# Side-chain preferences of a minibinder against a winged helix-turn-helix protein

A lysine projecting from a helix is the most distinctive residue of this site on the winged helix-turn-helix domain-containing protein from Streptosporangium. Three acidic side chains of the starting design, a 65-residue minibinder, converge on it. All structures and binding effects described here are computed, not measured.

Target sequence: MRRTKQMVEKTGQPAYLQIVDELRGQIRTGSLTPGTALPSIAQLGERFDVSASVVKAAISVLRTEGLVIGQQGKGVFVRQPPAEAPRPETPDVNAEILDQLAQTRQSVKELGDRLAALEAAVFAEPK

Starting binder sequence: SKERQEAEFKEMLDDFKIHYRQGLLTPEKARILMAEYLEGDRENGEPIDWEIFDELVLKFYRDIQ

Predicted starting complex, target first:
Amino acid sequence: MRRTKQMVEKTGQPAYLQIVDELRGQIRTGSLTPGTALPSIAQLGERFDVSASVVKAAISVLRTEGLVIGQQGKGVFVRQPPAEAPRPETPDVNAEILDQLAQTRQSVKELGDRLAALEAAVFAEPK
Amino acid sequence: SKERQEAEFKEMLDDFKIHYRQGLLTPEKARILMAEYLEGDRENGEPIDWEIFDELVLKFYRDIQ
């Protein structure tokens, strides 16, 4: 029997959104401190008893909300809120993080442009 | 592995189709989430095989069209 996954479905809410709610709460309370890494995908999958794809979907929601940012080869980090400009008084570590943020944003933009072209091509097809 | 990566992405898209049918996800939000998901894979050192991933994405859009 193949199964795509078992939803955590007492409520009908998708499992990845339940994980988003939990991690968002930890970010808001400061249990996950800005500038620190999230637990790994494997650690989160074990903690929540879900597959890696569910964890990755949850992280993608947090990225879309602006709560986390990826650093290539270094993992996913809790982002400083943009309501206040990056704190320039912090030294070279923040400069490296900001460079990785810029690289990540460019990569996501390129991916999004590619996906938008595919979406447009399909949605322009007659039914 | 590429097979693991493909299976995980397909699983996510299957969930996105369910949530789209429930009115919980728009195509615009799905696109943003796919882009962030694929970037996450690249950040973890898993390059994107566009021959496979374009086909999965096209199928997803056709299934929700």

The lysine, target Lys56, pairs with binder Glu8, Asp41 and Glu46. The binder's second and third helices also lie against a long target helix bearing Val108, Leu111, Leu115, Leu118 and Val122. Each variant is made by editing the running best binder, initially the starting design.

## 1. Positions 32, 44 and 58

The variant with glutamate in place of Ile32, arginine in place of Asn44 and arginine in place of Leu58, modelled with the target, is seemingly a stronger binder. Arg58 retains target Leu118 and also reaches Val122, plausibly through its long aliphatic stem. Arg44 rests against target Ile41 and Lys56 despite the like charge, while position 32 gives up a marginal contact with target Thr64. All three edits are carried forward and share the credit.

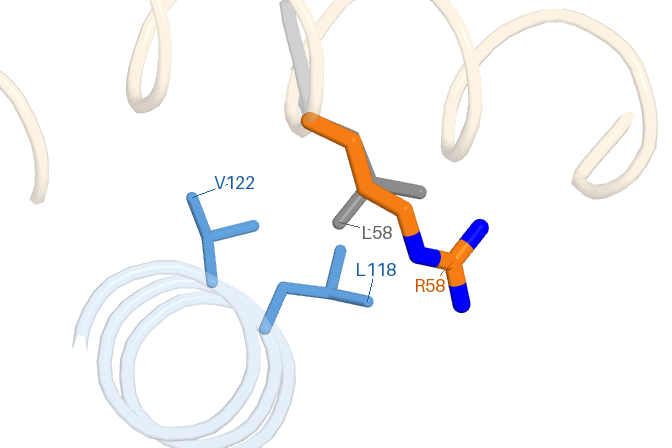
Arginine in place of Leu58 near target Leu118 and Val122, with the old side chain gray, the new one orange and target residues blue. These views use one predicted model apiece and draw its polar contacts as dashes; some don't hold up in repeat predictions, and the text doesn't count them.

## 2. Positions 4, 46 and 62

Relative to the running best, glutamine in place of both Arg4 and Glu46, with proline in place of Arg62, makes the predicted interaction far weaker. No reliable pose emerges. Glutamine cannot keep Glu46's salt bridge to target Lys56, and proline may distort the helix where Arg62 meets target Val122. These costs could outweigh any relief of repulsion between Arg4 and the lysine.

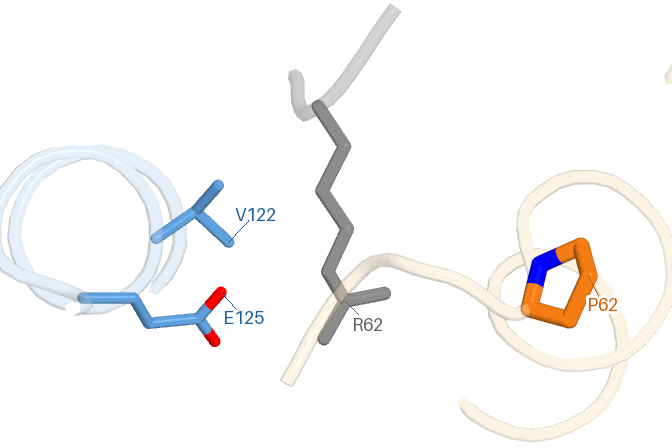
Proline in place of Arg62, laid onto the earlier pose, near target Val122 and Glu125.

## 3. Positions 37, 43 and 54

With phenylalanine in place of Tyr37, methionine in place of Glu43 and glutamate in place of Asp54, predicted affinity is higher than that of the running best. Position 43 moves from target Arg63 to Gly70, Gln71 and Gln72, a surface that may suit a flexible, uncharged chain. Phe37 stays against target Lys56 and hydrogen-bonds to Ser60 through its own backbone. Position 54 keeps target Leu118 but loses its salt bridge to Arg114. The edits are carried forward together.

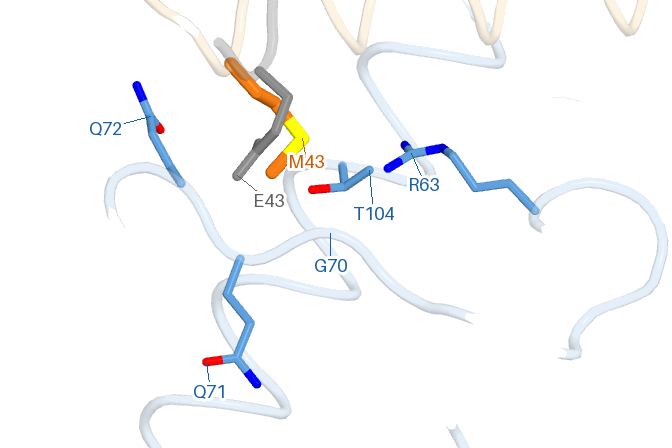
Methionine in place of Glu43, with target Arg63, Gly70, Gln71 and Gln72.

## 4. Position 39

Computed against the running best, asparagine in place of Glu39 is strongly negative for binding. Glu39 lies against target Thr104 and Val108 and hydrogen-bonds to Ser107, whereas the variant cannot be placed with confidence. The shorter, neutral side chain probably fails to reproduce these contacts.

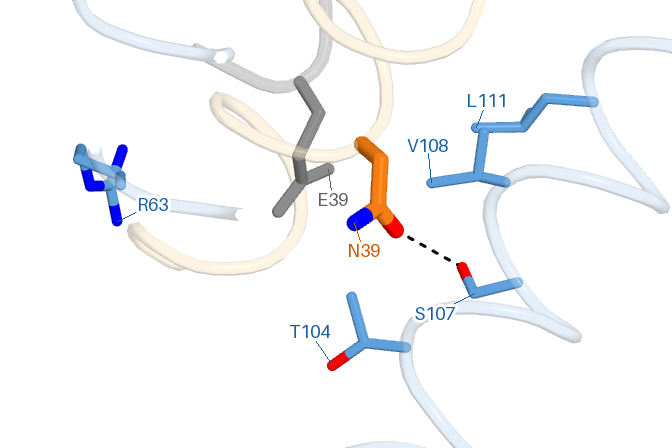
Asparagine in place of Glu39, with target Thr104, Ser107 and Val108.

## 5. Positions 29, 33 and 37

The variant with glutamate in place of Lys29, phenylalanine in place of Leu33 and methionine in place of Phe37 is modelled as a far weaker binder. Its pose is uncertain. In the running best, Lys29 hydrogen-bonds to target Thr64, Leu33 fits against target Ser60 and Val61, and Phe37 covers target Lys56. Charge reversal, added bulk or the lost ring could each be responsible.

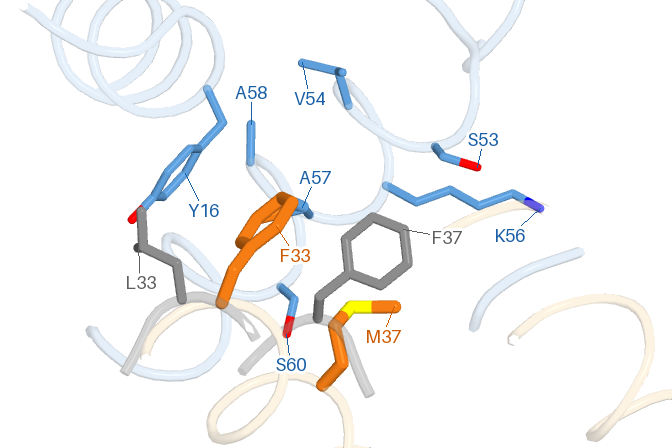
Phenylalanine in place of Leu33 and methionine in place of Phe37, near target Lys56, Ala57 and Ser60.

## 6. Position 38

Relative to the running best, serine in place of Leu38 makes the predicted interaction far weaker. Leu38 only grazes target Leu111, so direct contacts do not explain why the complex becomes uncertain. The leucine may instead support the binder's own hydrophobic core.

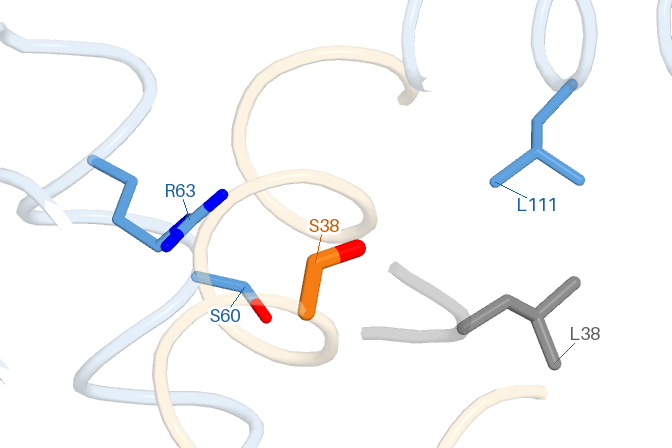
Serine in place of Leu38, laid onto the earlier pose, with target Ser60, Arg63 and Leu111.

## 7. Positions 37, 38 and 58

With leucine in place of Phe37, glycine in place of Leu38 and phenylalanine in place of Arg58, predicted affinity is far lower than that of the running best. No dependable structure results. Losing Leu38 again may suffice, especially as glycine destabilizes helices, but the edits also alter side chains facing target Lys56, Leu118 and Val122.

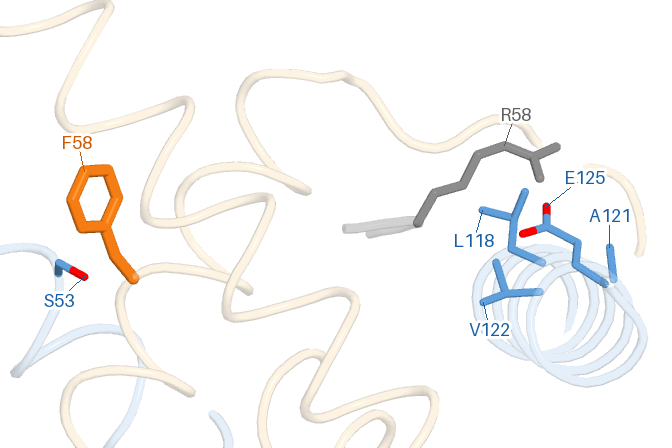
Phenylalanine in place of Arg58, laid onto the earlier pose, near target Leu118, Ala121 and Val122.

## 8. Positions 11, 29 and 32

Computed against the running best, leucine in place of both Glu11 and Glu32, with glutamate in place of Lys29, is strongly negative for binding. The binding mode is unresolved. A leucine side chain cannot reproduce Glu11's hydrogen bond to target Ser51, nor can glutamate replace Lys29 as a donor to target Thr64. Either loss may matter, while Glu32 has little contact to lose.

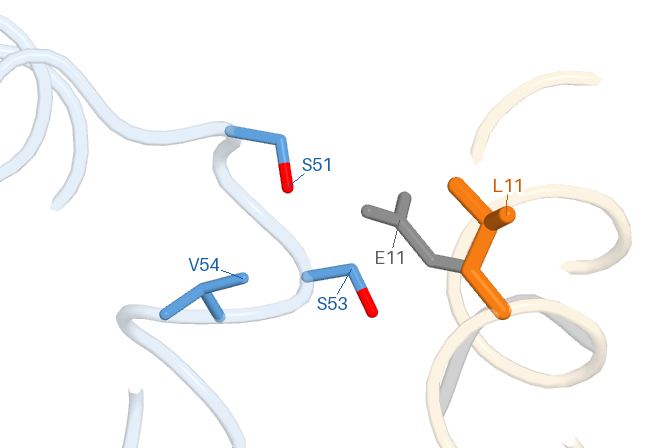
Leucine in place of Glu11, laid onto the earlier pose, with target Ser51, Ser53 and Val54.

## 9. Positions 35, 46 and 54

The variant with leucine in place of Ala35, tyrosine in place of Glu46 and isoleucine in place of Glu54 is modelled as a much weaker binder. Ala35 sits against target Leu111, where a larger side chain might wedge the helices apart. Glu46 only brushes target Lys56, and Glu54 touches target Leu118. Without a trustworthy pose, crowding remains a conjecture.

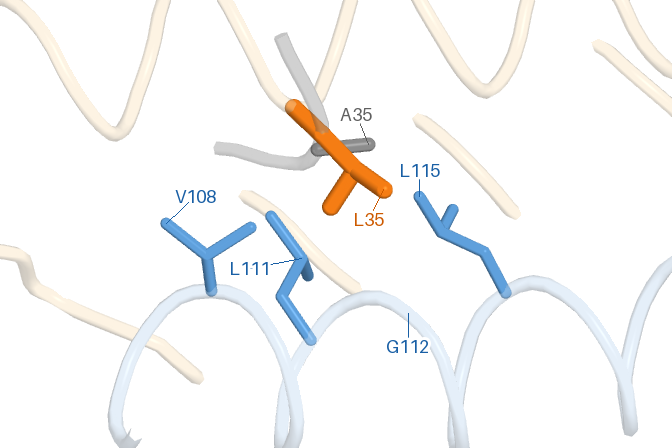
Leucine in place of Ala35, with target Val108, Leu111, Gly112 and Leu115.

## 10. Position 16

Relative to the running best, asparagine in place of Phe16 makes the predicted interaction far weaker. Binder Phe16 rests on target Tyr16, and without it no convincing complex forms. A small polar amide presumably replaces neither this aromatic contact nor any support the ring gives the binder's fold.

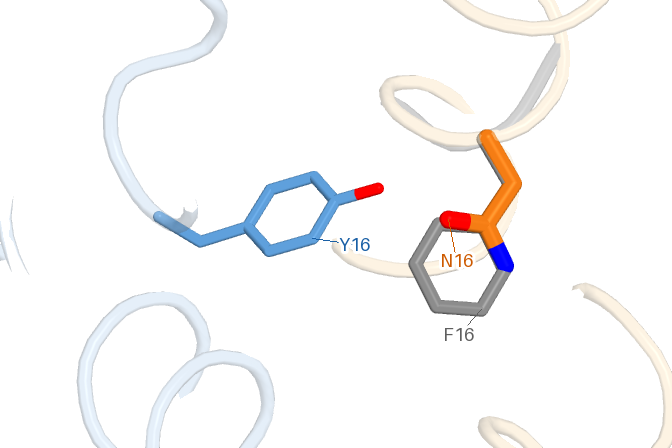
Asparagine in place of binder Phe16, laid onto the earlier pose, beside target Tyr16.

## 11. Positions 37, 39 and 41

With tryptophan in place of Phe37 and leucine in place of both Glu39 and Asp41, predicted affinity is far lower than that of the running best. The binder shifts, and neither Trp37 nor Leu41 holds a steady contact. Asp41's salt bridge to target Lys56 and Glu39's hydrogen bond to target Ser107 disappear. New contacts, including Leu39 against target Leu111, apparently do not compensate.

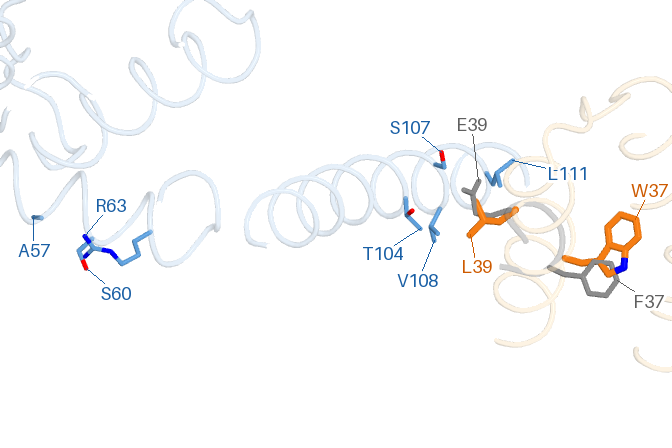
Leucine in place of Glu39 and tryptophan in place of Phe37, near target Ser60, Ser107 and Leu111.

## 12. Position 15

Computed against the running best, glutamine in place of Asp15 is positive for binding. Asp15 scarcely reaches target Val54 and Gln15 has no steady partner, so the benefit appears indirect. Around target Lys56, binder Glu46 regains a salt bridge lost in variant 3, and the like charge of binder Arg4 is no longer close. The edit is carried forward.

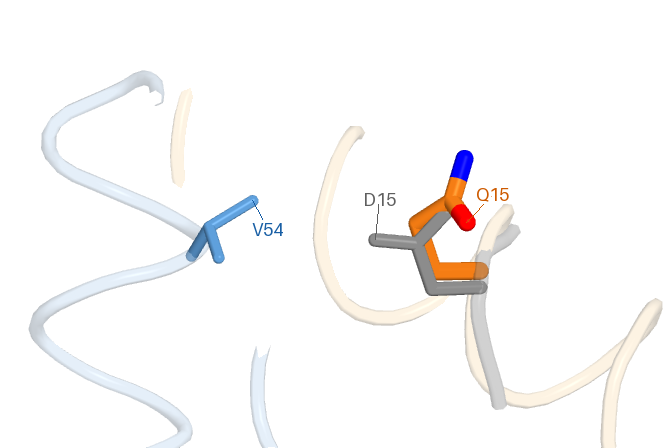
Glutamine in place of Asp15, with target Val54.

## 13. Positions 18, 36 and 47

The variant with glutamate in place of Ile18, isoleucine in place of Glu36 and asparagine in place of Pro47 is modelled as a far weaker binder. Ile36 retains target Ser60, Thr64 and Val108 but loses the salt bridge to Arg63, which pairs with binder Glu39 instead. Phe37's backbone bond to target Ser60 also goes. Position 36 is the likeliest cause, although the other two, which lack steady target contacts, could affect the fold.

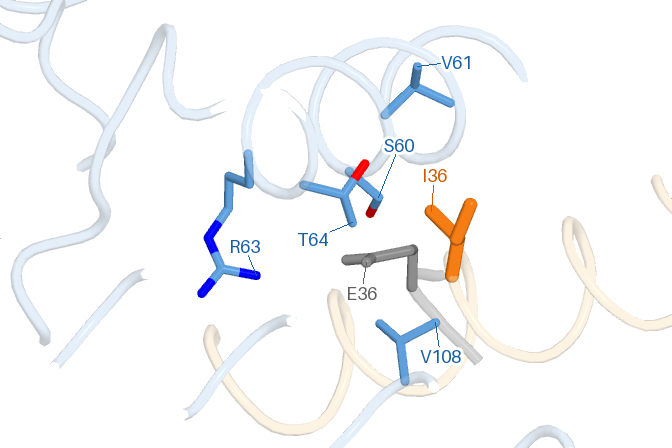
Isoleucine in place of Glu36, with target Ser60, Arg63, Thr64 and Val108.

## 14. Positions 19, 41 and 54

Relative to the running best, alanine in place of His19, glutamate in place of Asp41 and aspartate in place of Glu54 leave the predicted interaction about as strong. Ala19 keeps target Tyr16 but loses Pro14, and Asp54 restores the salt bridge to target Arg114. Glu41 pairs with target Lys56, while binder Glu46 lets go. Gains and losses seem to cancel, and the edits are not kept.

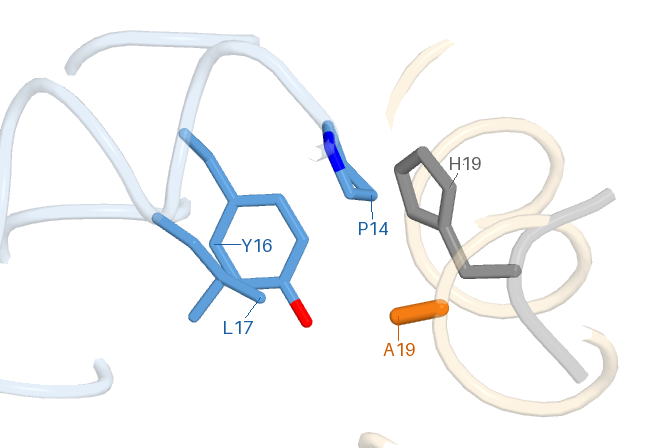
Alanine in place of His19, with target Pro14, Tyr16 and Leu17.

## 15. Position 41

With glutamate in place of Asp41 alone, predicted affinity is far lower than that of the running best. The charge facing target Lys56 is conserved, yet no reliable pose is found. Because variant 14 accommodates the same edit, any penalty for the extra methylene seems to depend on the accompanying residues. The contacts do not explain how.

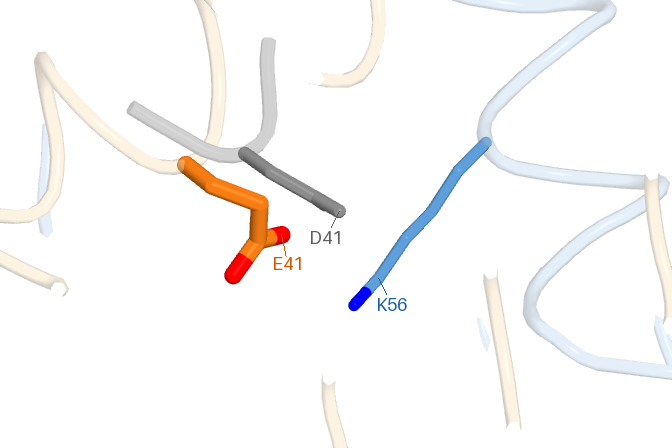
Glutamate in place of Asp41, beside target Lys56.

## 16. Positions 19, 31 and 36

Computed against the running best, leucine in place of His19, valine in place of Arg31 and phenylalanine in place of Glu36 are strongly negative for binding. The binder's placement becomes doubtful. Two salt bridges are no longer possible, Arg31 to target Glu119 and Glu36 to target Arg63. These losses probably matter more than that of His19, which variant 14 tolerates.

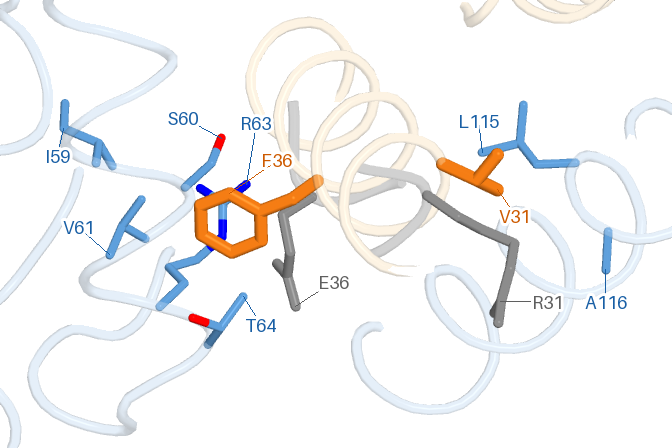
Phenylalanine in place of Glu36 and valine in place of Arg31, laid onto the earlier pose, near target Arg63, Leu115 and Ala116.

## 17. Positions 18, 24 and 33

The variant with glutamine in place of Ile18, lysine in place of Leu24 and isoleucine in place of Leu33, modelled with the target, seems to bind about as well as the running best. Position 24 releases target Pro14, while Gln18 takes it up and hydrogen-bonds to the backbone of target Gly12, perhaps an even exchange. Ile33 preserves the contacts with target Ser60 and Val61. The edits are not kept.

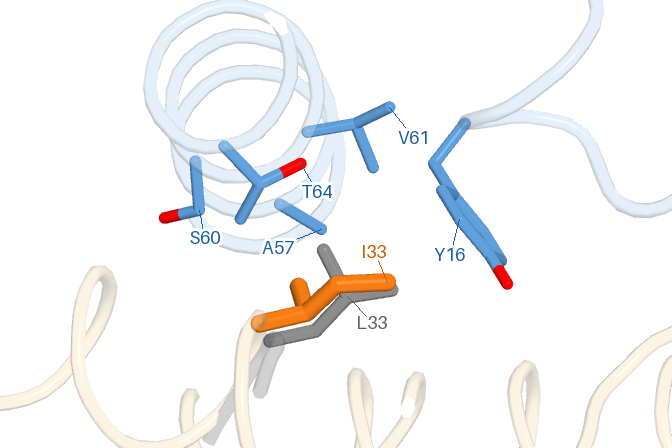
Isoleucine in place of Leu33, with target Ala57, Ser60, Val61 and Thr64.

## What the target wants from a binder

The overall best is variant 12, predicted to bind far better than the start. It carries the new residues Gln15, Glu32, Phe37, Met43, Arg44, Glu54 and Arg58.

Final binder sequence: SKERQEAEFKEMLDQFKIHYRQGLLTPEKARELMAEFLEGDRMRGEPIDWEIFEELVRKFYRDIQ

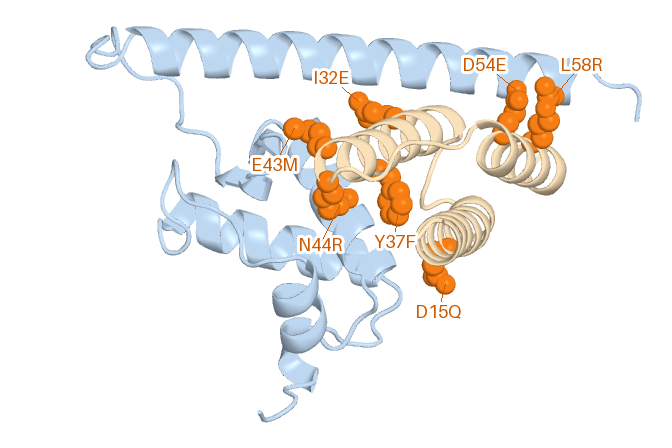
The whole final complex, with the target pale blue, the binder pale orange and side chains that differ from the start as orange spheres.

The predictions favor a second helix with well-placed charges: Asp41 for target Lys56, Glu39 for target Ser107, Glu36 for target Arg63 and Arg31 for target Glu119. Single edits support the first two, while the others rest on combined edits. Single edits also favor aromatic Phe16 against target Tyr16, hydrophobic Leu38 and neutral Gln15, the last two probably acting indirectly.

Along the target's long hydrophobic helix, the favored binder presents a small Ala35 and the broad nonpolar surfaces of Trp50, Val57, Tyr61 and the Arg58 stem. Elsewhere it has a medium-sized aliphatic residue at 33, phenylalanine at 37 and methionine at 43, though none of these choices is tested alone.

The predictions argue against exchanging the charged anchors for hydrophobic residues or placing small polar residues at 16 and 38. More tentatively, they disfavor added bulk at 33 or 35, charge reversal at 29 and proline at 62. Even a conservative edit beside target Lys56 needs checking in the exact sequence that will carry it.